# Substitutions in a nanobody modelled against a NIPSNAP family protein

A methionine on one of the target's helices offered a flexible, hydrophobic side chain at a site otherwise rich in polar and charged residues. The target was a NIPSNAP family protein from a Eubacteriaceae bacterium, possibly a single domain of it, and the binder was a 113-residue nanobody. All structures and binding effects described here were computed, and none was tested experimentally.

Target sequence: MVYEMRIYHIAAGKRKELENRFQNVTFSLLEKHGIEVCDYWLDEEGKTLCYICRFGDSAMRNGQWEAFKTDPEWKAAKAKSEEKGALVDKIESYVVMRPDYIRPLWKE

Starting nanobody: DVQLVESGGGLVQPGGSLRLSCAASESISGVKRLAWYRQGPGEQRELVAVITLDGITFYADSVKGRFTISRDNAKNMVYLLMSNLRPEDTAVYYCNRRTNAPWGQGTQVTVSS

Structure prediction before any mutation:
């Protein structure tokens, strides 16, 4: 399993628009392209949105993200939601692994 | 919750072929993601193949070109066609929607000379 932690730095005043896009579009399209979301968080100040997803390996990750990024439904939703400016200033991505000494502490 | 029951495992020689089946208790025609996983002796569970509602497939490098995932929504079935099997493919194979959904008992595949 390959895990990826994604960190969205939310543009000023765009928290609600970003959350709405996730709820109404992004999660459905991630699922459409077979991307499994493990968990999803917002920081206490509402400036940062984070989620963890997982893939079988790096080849699956690369193929699934490419399919997502080129999906016309995604391109249309992103363009519509960002008509008045980008919703996100920066996206950080960390491909992470569970060390062998760690057992899942959460219900999987 | 959709219950998924795996079958079709067995003992097979290296280079052989096997087709696994996964029967769903409810309609899968609206299920956007279905996958095959495997767990070898003393290993962590590995995601090996994914199929989307639109029939787009993704494979782990370890099985790409040898395994084919398919779905038959009318029969509520998911399949894994395994060819050119290797000893390292020995595992219990599981069908599931996502990692945090309930797991079935799986089906054992043993590749041994």
């Amino acid at each position: 399993m390959v895990y990826e932690m994604r960190i969205y730095h939310i543009a000023a005043g765009k928290r609600k628009e970003l959350e709405n896009r996730f709820q109404n579009v992004t999660f459905s399209l991630l699922e459409k392209h077979g991307i499994e979301v493990c968990d999803y968080w917002l920081d206490e100040e509402g400036k940062t949105l984070c989620y963890i997803c997982r893939f079988g390996d790096s080849a699956m990750r690369n193929g699934q993200w490419e399919a997502f990024k080129t999906d016309p439904e995604w391109k249309a939703a992103k363009a519509k939601s960002e008509e008045k400016g980008a919703l996100v200033d920066k996206i950080e991505s960390y491909v992470v692994m569970r060390p062998d000494y760690i057992r899942p502490l959460w219900k999987e | 919750d959709v219950q998924l029951v795996e079958s079709g495992g067995g003992l097979v020689q290296p280079g052989g072929s096997l087709r696994l089946s996964c029967a769903a208790s409810e309609s899968i025609s609206g299920v956007k993601r279905l996958a095959w996983y495997r767990q070898g002796p003393g290993e962590q569970r590995e995601l090996v193949a994914v199929i989307t509602l639109d029939g787009i497939t993704f494979y782990a490098d370890s099985v790409k070109g040898r395994f084919t995932i398919s779905r038959d929504n009318a029969k509520n079935m998911v399949y894994l066609l395994m060819s050119n099997l290797r000893p390292e493919d020995t595992a219990v194979y599981y069908c599931n929607r996502r990692t945090n959904a309930p797991w079935g008992q799986g089906t054992q595949v043993t590749v041994s000379s």

Residues are numbered sequentially along each chain, without an antibody numbering scheme. Every substitution was made in the binder, starting from the best design at the time, called the parent.

## Trial 1: F58R

Binder Phe58, in CDR2, lay against a target helix at Gly63, Gln64 and Ala67. Introducing F58R gave much looser predicted binding. The variant could not be placed reliably on the target. Small glycine and alanine residues leave a shallow surface that probably suited a flat ring better than a flexible, charged arginine.

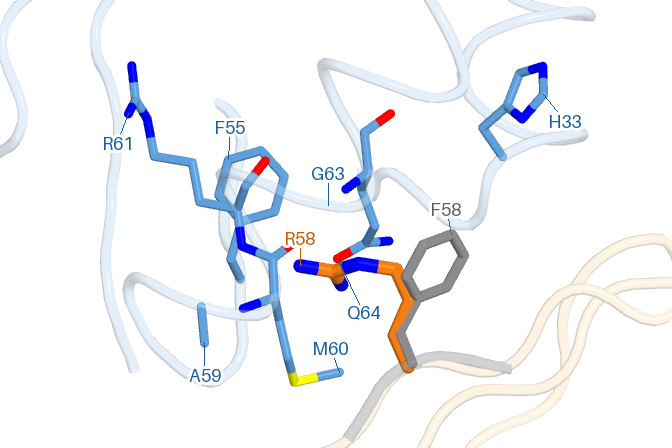
F58R superposed on the parent's pose near target Met60, Gly63 and Gln64, with the old side chain gray, the new one orange and target residues blue. Only one of the repeated predictions is pictured each time, with dashes for its possible hydrogen bonds; the text follows the consensus of the predictions, so the two can differ.

## Trial 2: V50Q+T99F

Binder Val50, in CDR2, touched target Met60, while Thr99, in CDR3, hydrogen-bonded to target Glu36 and Arg54. With V50Q+T99F in place, the binder was predicted to underperform the parent. Its position became uncertain. Either a polar amide beside the methionine or the loss of the threonine hydroxyl could have been responsible.

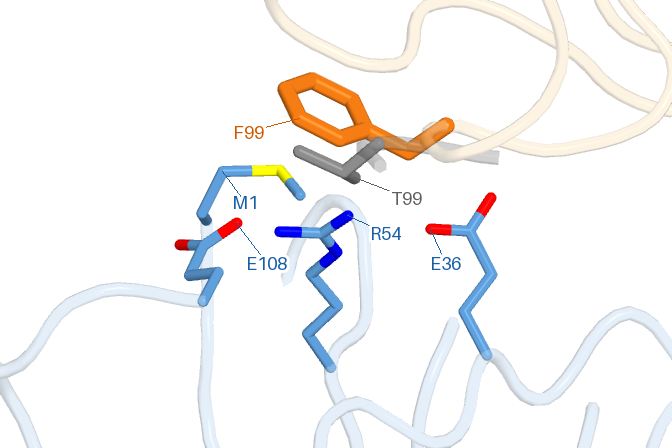
T99F with target Met1, Glu36, Arg54 and Glu108.

## Trial 3: F58S+N100Y

Binder Phe58 covered the target helix, and Asn100, in CDR3, made a backbone-to-backbone hydrogen bond with target Glu108. The binder bearing F58S+N100Y was expected to hold the target less well than the parent. No dependable binding geometry emerged. Serine would cover little of the helix, although the bulkier tyrosine may also have contributed.

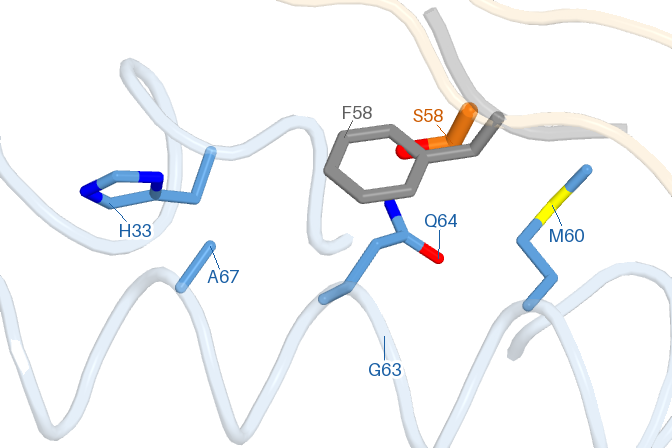
F58S with target Met60, Gly63, Gln64 and Ala67.

## Trial 4: D54Q+R98H

Binder Asp54, in CDR2, grazed target Lys32, and Arg98, in CDR3, rested against target Glu36. Introducing D54Q+R98H loosened predicted binding. The new contacts could not be assigned. Each substitution removed a charge opposite to that of its target neighbour, histidine being mostly neutral, which may have weakened the attraction.

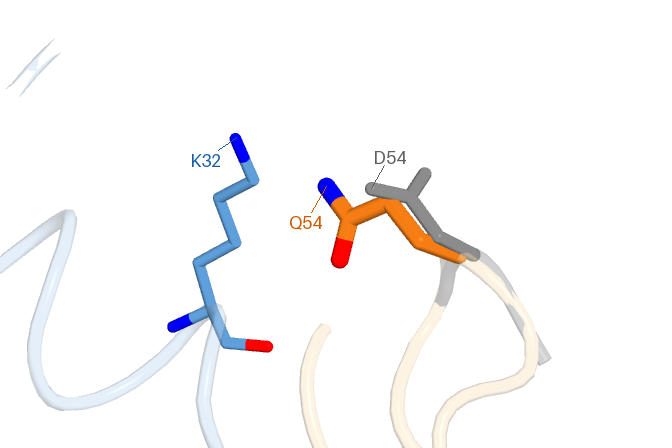
D54Q superposed on the parent's pose beside target Lys32.

## Trial 5: R33M+Y59W

Binder Arg33, in CDR1, hydrogen-bonded to the backbone of target Gly34, while Tyr59, in CDR2, only brushed target Asp57 and Met60. With R33M+Y59W in place, the modelled binder fell far short of the parent. Its placement was unreliable. A methionine side chain cannot donate arginine's hydrogen bond, but an effect of the larger tryptophan could not be excluded.

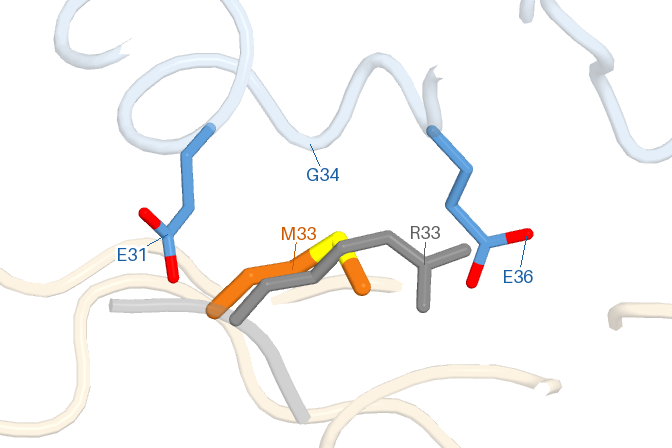
R33M with target Glu31, Gly34 and Glu36.

## Trial 6: K32F+F58L

Binder Lys32, in CDR1, hydrogen-bonded to target Ser28 and touched Glu31, while binder Phe58 lay on the helix bearing target Gly63. The binder carrying K32F+F58L was predicted to grip the target far worse than the parent. No clear arrangement was found. The pair removed both an amine from a polar patch and a ring from the helix, and either loss may have mattered.

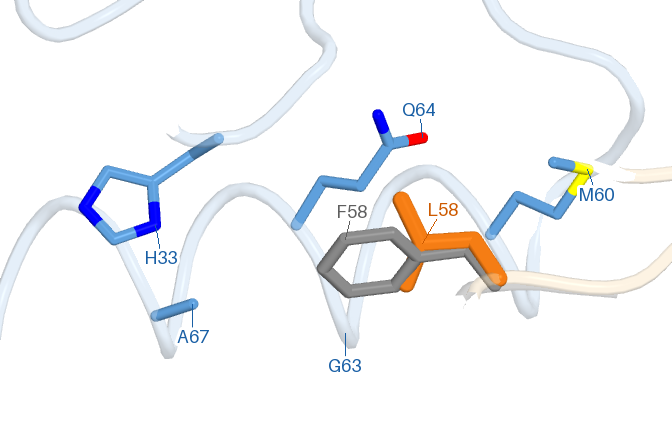
F58L superposed on the parent's pose near target Gly63, Gln64 and Ala67.

## Trial 7: V50L+F58L

Binder Val50 and Phe58 met the same target helix, the former at Met60 and the latter at Gly63, Gln64 and Ala67. Introducing V50L+F58L gave far weaker computed binding. The interface could not be defined. Both positions remained hydrophobic, suggesting that shape also mattered at one or both.

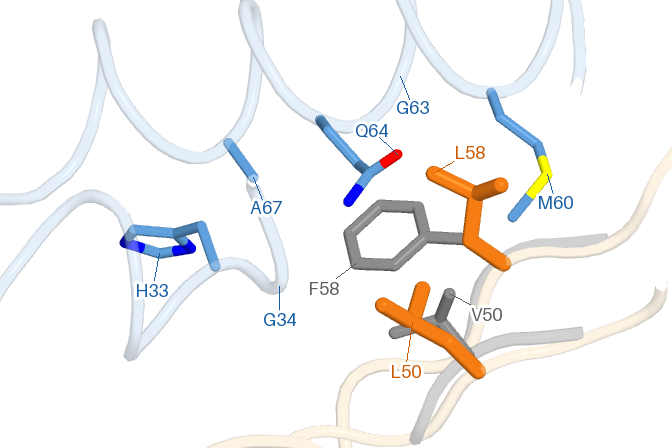
V50L+F58L superposed on the parent's pose near target Met60, Gly63, Gln64 and Ala67.

## Trial 8: Y59M+R98K

Binder Tyr59 skimmed target Asp57 and Met60, and binder Arg98 leaned on target Glu36. With Y59M+R98K in place, the binder was predicted to outbind the parent, and both substitutions were carried forward.

Binder Met59 lightly touched only target Met60, and Lys98 kept the Glu36 contact, while binder Thr52 lost contact with target Lys32. Lysine preserved a positive charge beside the glutamate, unlike the earlier histidine. These contacts did not explain the gain, however, and neither substitution was tested alone.

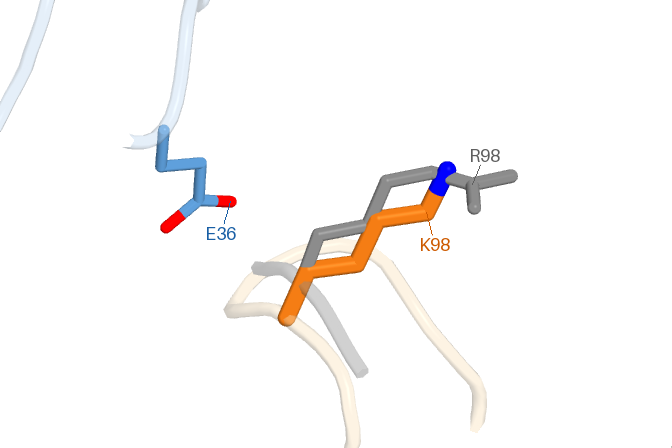
R98K beside target Glu36.

## Trial 9: R33F

In the new parent, binder Arg33 hydrogen-bonded to the backbone of target Gly34 and also formed a salt bridge with Glu36. The binder bearing R33F was expected to bind much less well than the parent. It had no well-defined position. Phenylalanine, like the earlier methionine, offered neither a side-chain donor nor a charge, and this single substitution suggested that arginine's polar interactions were important.

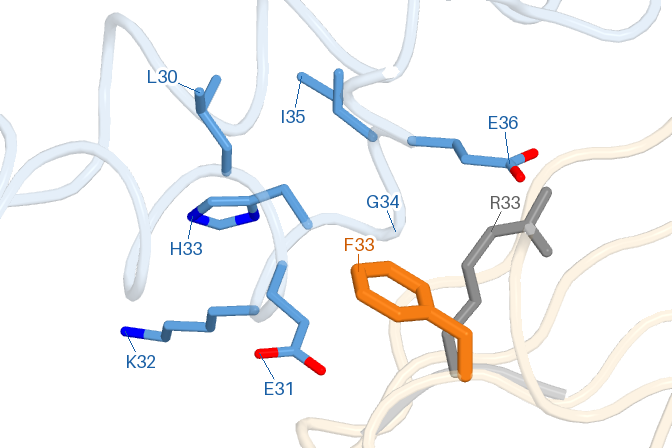
R33F superposed on the parent's pose near target Glu31, Gly34 and Glu36.

## Trial 10: F58P+T99R

Binder Phe58 now touched target Met60, Gly63 and Gln64, and binder Thr99 hydrogen-bonded to target Glu36 and Arg54. Introducing F58P+T99R weakened predicted binding, so the parent was retained.

Binder Pro58 reached only target Gln64. Binder Arg99 kept the backbone bond to target Glu36 and bonded to the backbones of Val37 and Cys38, but lost the other Glu36 bond and the Arg54 contact. Binder Thr52 and Asp54 gained contacts with target Lys32, whereas binder Arg33 left target Gly34 and framework Tyr37 left target Met1. The new interactions apparently did not offset those lost.

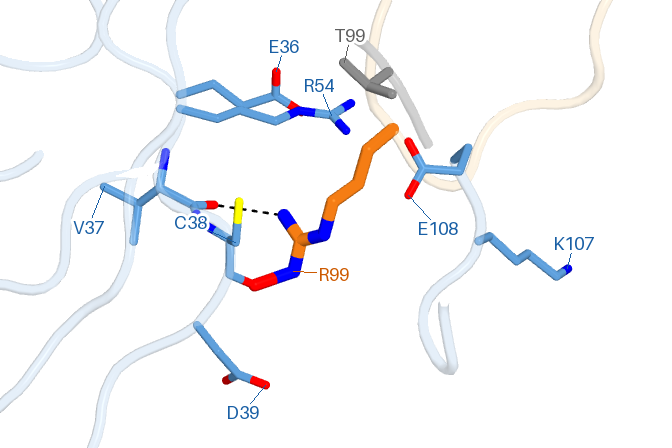
T99R with target Glu36, Val37, Cys38 and Arg54.

## Trial 11: F58I

The ring of binder Phe58 spanned target Met60, Gly63 and Gln64. With F58I in place, the binder was predicted to lag far behind the parent. Its orientation was unresolved. Isoleucine is hydrophobic but branched, so this isolated change suggested a need for the ring's broad, flat face.

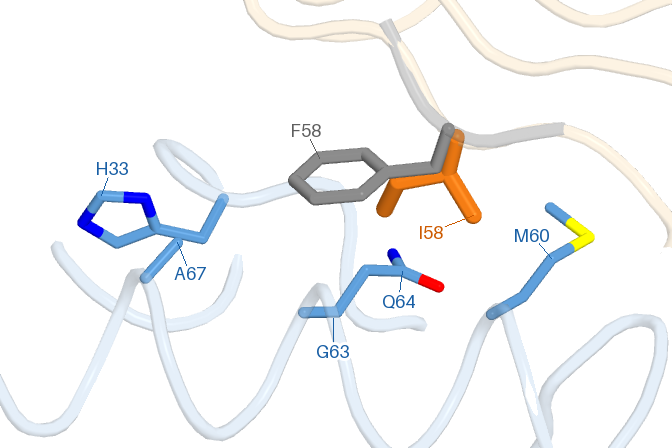
F58I superposed on the parent's pose near target Met60, Gly63 and Gln64.

## Trial 12: V50N+F58N

Binder Val50 and Phe58 both touched target Met60, with the ring extending to Gly63 and Gln64. The binder bearing V50N+F58N held the target far worse than the parent in the models. No contacts could be trusted. The polar amides were probably poor partners for the methionine, although their separate effects were unknown.

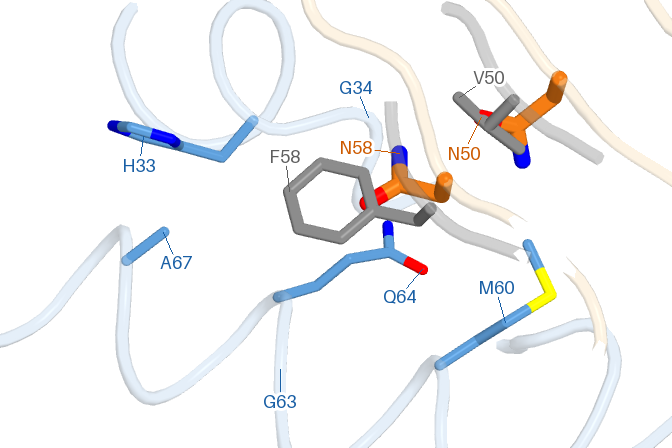
V50N+F58N with target Met60, Gly63, Gln64 and Ala67.

## Trial 13: N100D

Binder Asn100 made only glancing contact with target Glu36 and Arg54 in this parent. Introducing N100D gave tighter predicted binding, and the variant became the parent.

Binder Asp100 lay against target Lys107, while binder Tyr37 lost contact with target Met1. The new carboxylate also sat near the like-charged target Glu36. Attraction to the lysine may have outweighed that repulsion, although no salt bridge was identified.

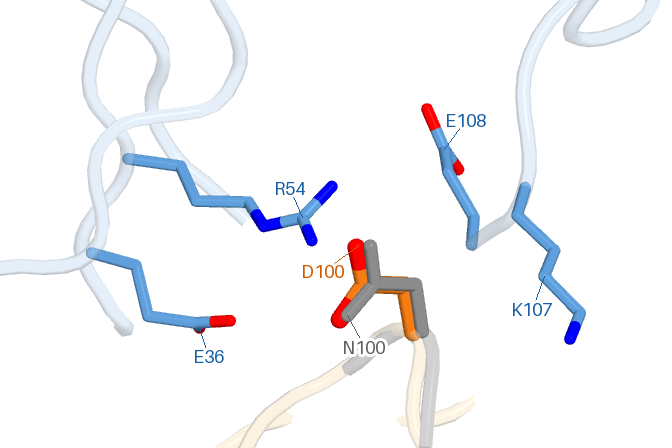
N100D with target Glu36, Arg54, Lys107 and Glu108.

## Trial 14: D100S

Binder Asp100 touched target Lys107 and lay close to Glu36. With D100S in place, the binder was expected to underperform the parent by a wide margin. It could not be positioned with confidence. Serine, like asparagine, is polar but neutral, which supported the inference that the negative charge was useful.

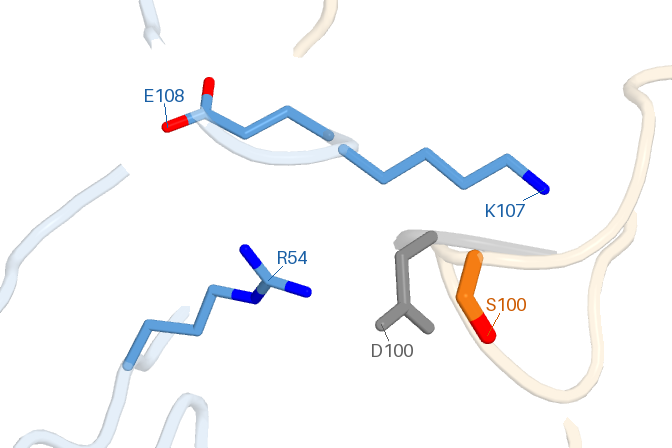
D100S superposed on the parent's pose near target Arg54, Lys107 and Glu108.

## Trial 15: F58V+T99A

Binder Phe58 lay on target Gly63, Gln64 and Ala67, while binder Thr99 hydrogen-bonded to target Glu36 and touched Met1, Arg54 and Glu108. The binder bearing F58V+T99A was predicted to bind far worse than the parent. The complex was poorly defined. Losing the ring could have sufficed, so the cost of removing the hydroxyl remained unknown.

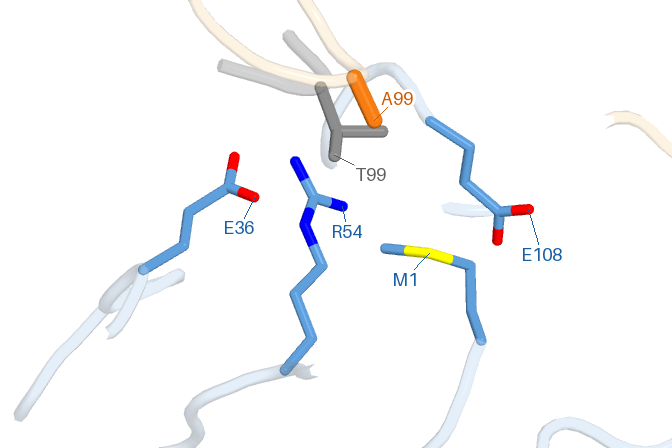
T99A with target Met1, Glu36, Arg54 and Glu108.

## Trial 16: T99K+D100W

Binder Thr99 sat among target Met1, Glu36, Arg54 and Glu108, and binder Asp100 adjoined target Lys107. Introducing T99K+D100W sharply loosened computed binding. No reliable interface remained. The larger side chains may have crowded the site, and the pair also made CDR3 more positive near target Arg54 and Lys107.

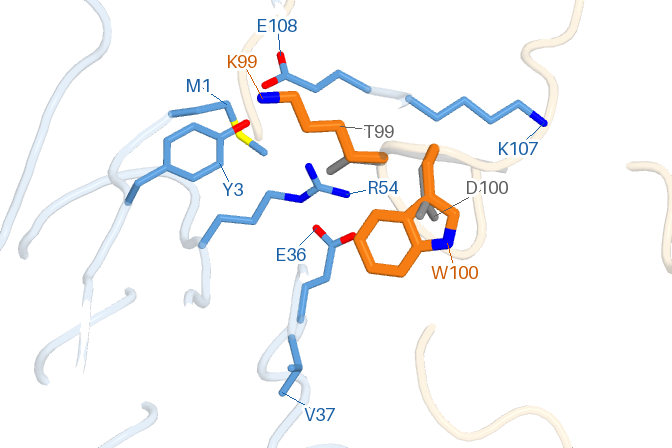
T99K+D100W superposed on the parent's pose near target Glu36, Arg54, Lys107 and Glu108.

## Trial 17: I56T+T57A

Binder Ile56 and Thr57, both in CDR2, made no persistent contact with the target. With I56T+T57A in place, the binder was predicted to outbind the parent, and both substitutions were kept. Neither new residue contacted the target steadily, so the contacts did not explain the gain. An indirect effect on the loop leading to binder Phe58 was possible.

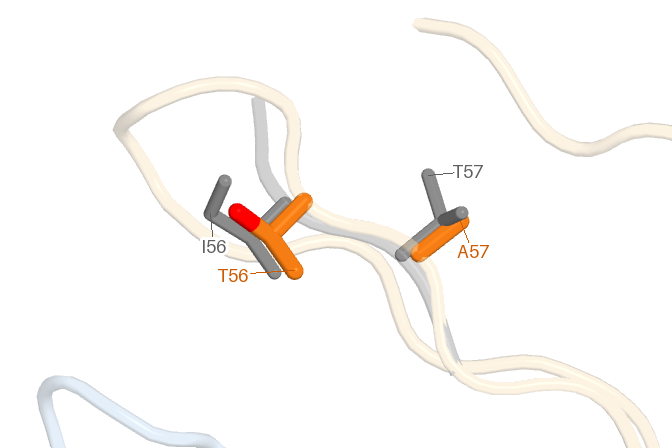
I56T+T57A, with no target residue close enough to be drawn.

## The final design and the target's preferences

The best design carried I56T+T57A+Y59M+R98K+N100D. It was predicted to bind far better than the starting nanobody, with a confidently modelled interface.

Final nanobody: DVQLVESGGGLVQPGGSLRLSCAASESISGVKRLAWYRQGPGEQRELVAVITLDGTAFMADSVKGRFTISRDNAKNMVYLLMSNLRPEDTAVYYCNRKTDAPWGQGTQVTVSS

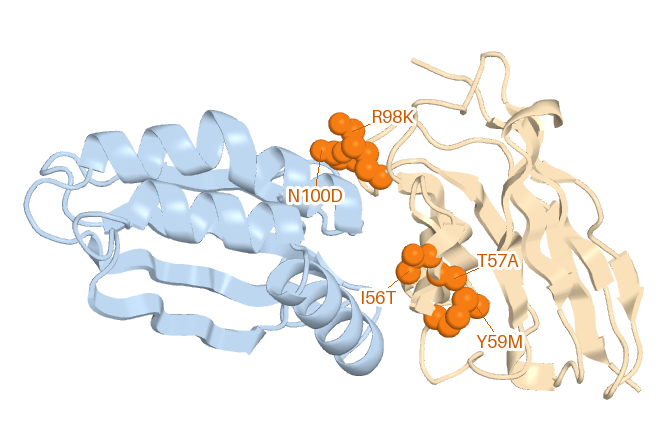
The final complex, with the target pale blue, the binder pale orange and side chains differing from the start as orange spheres.

On the target helix, the predictions favored a flat aromatic ring, binder Phe58, over target Gly63, Gln64 and Ala67. Hydrophobic binder Val50 and framework Leu47 met target Met60, and binder Tyr37 again touched target Met1 in the final model.

Around target Glu36, they favored charged and hydrogen-bonding partners. Binder Arg33 supplied a salt bridge and also bonded to the backbone of target Gly34, while binder Lys98 added positive charge and Thr99 a compact hydroxyl. Nearby, binder Asp100 placed an acid against target Lys107, and binder Lys32 bonded to target Ser28. Binder positions 32, 50, 98 and 99 were changed only in pairs, so their requirements were less certain.

The predictions argued most clearly against non-aromatic replacements for binder Phe58, hydrophobic replacements for Arg33 and removal of the charge at Asp100.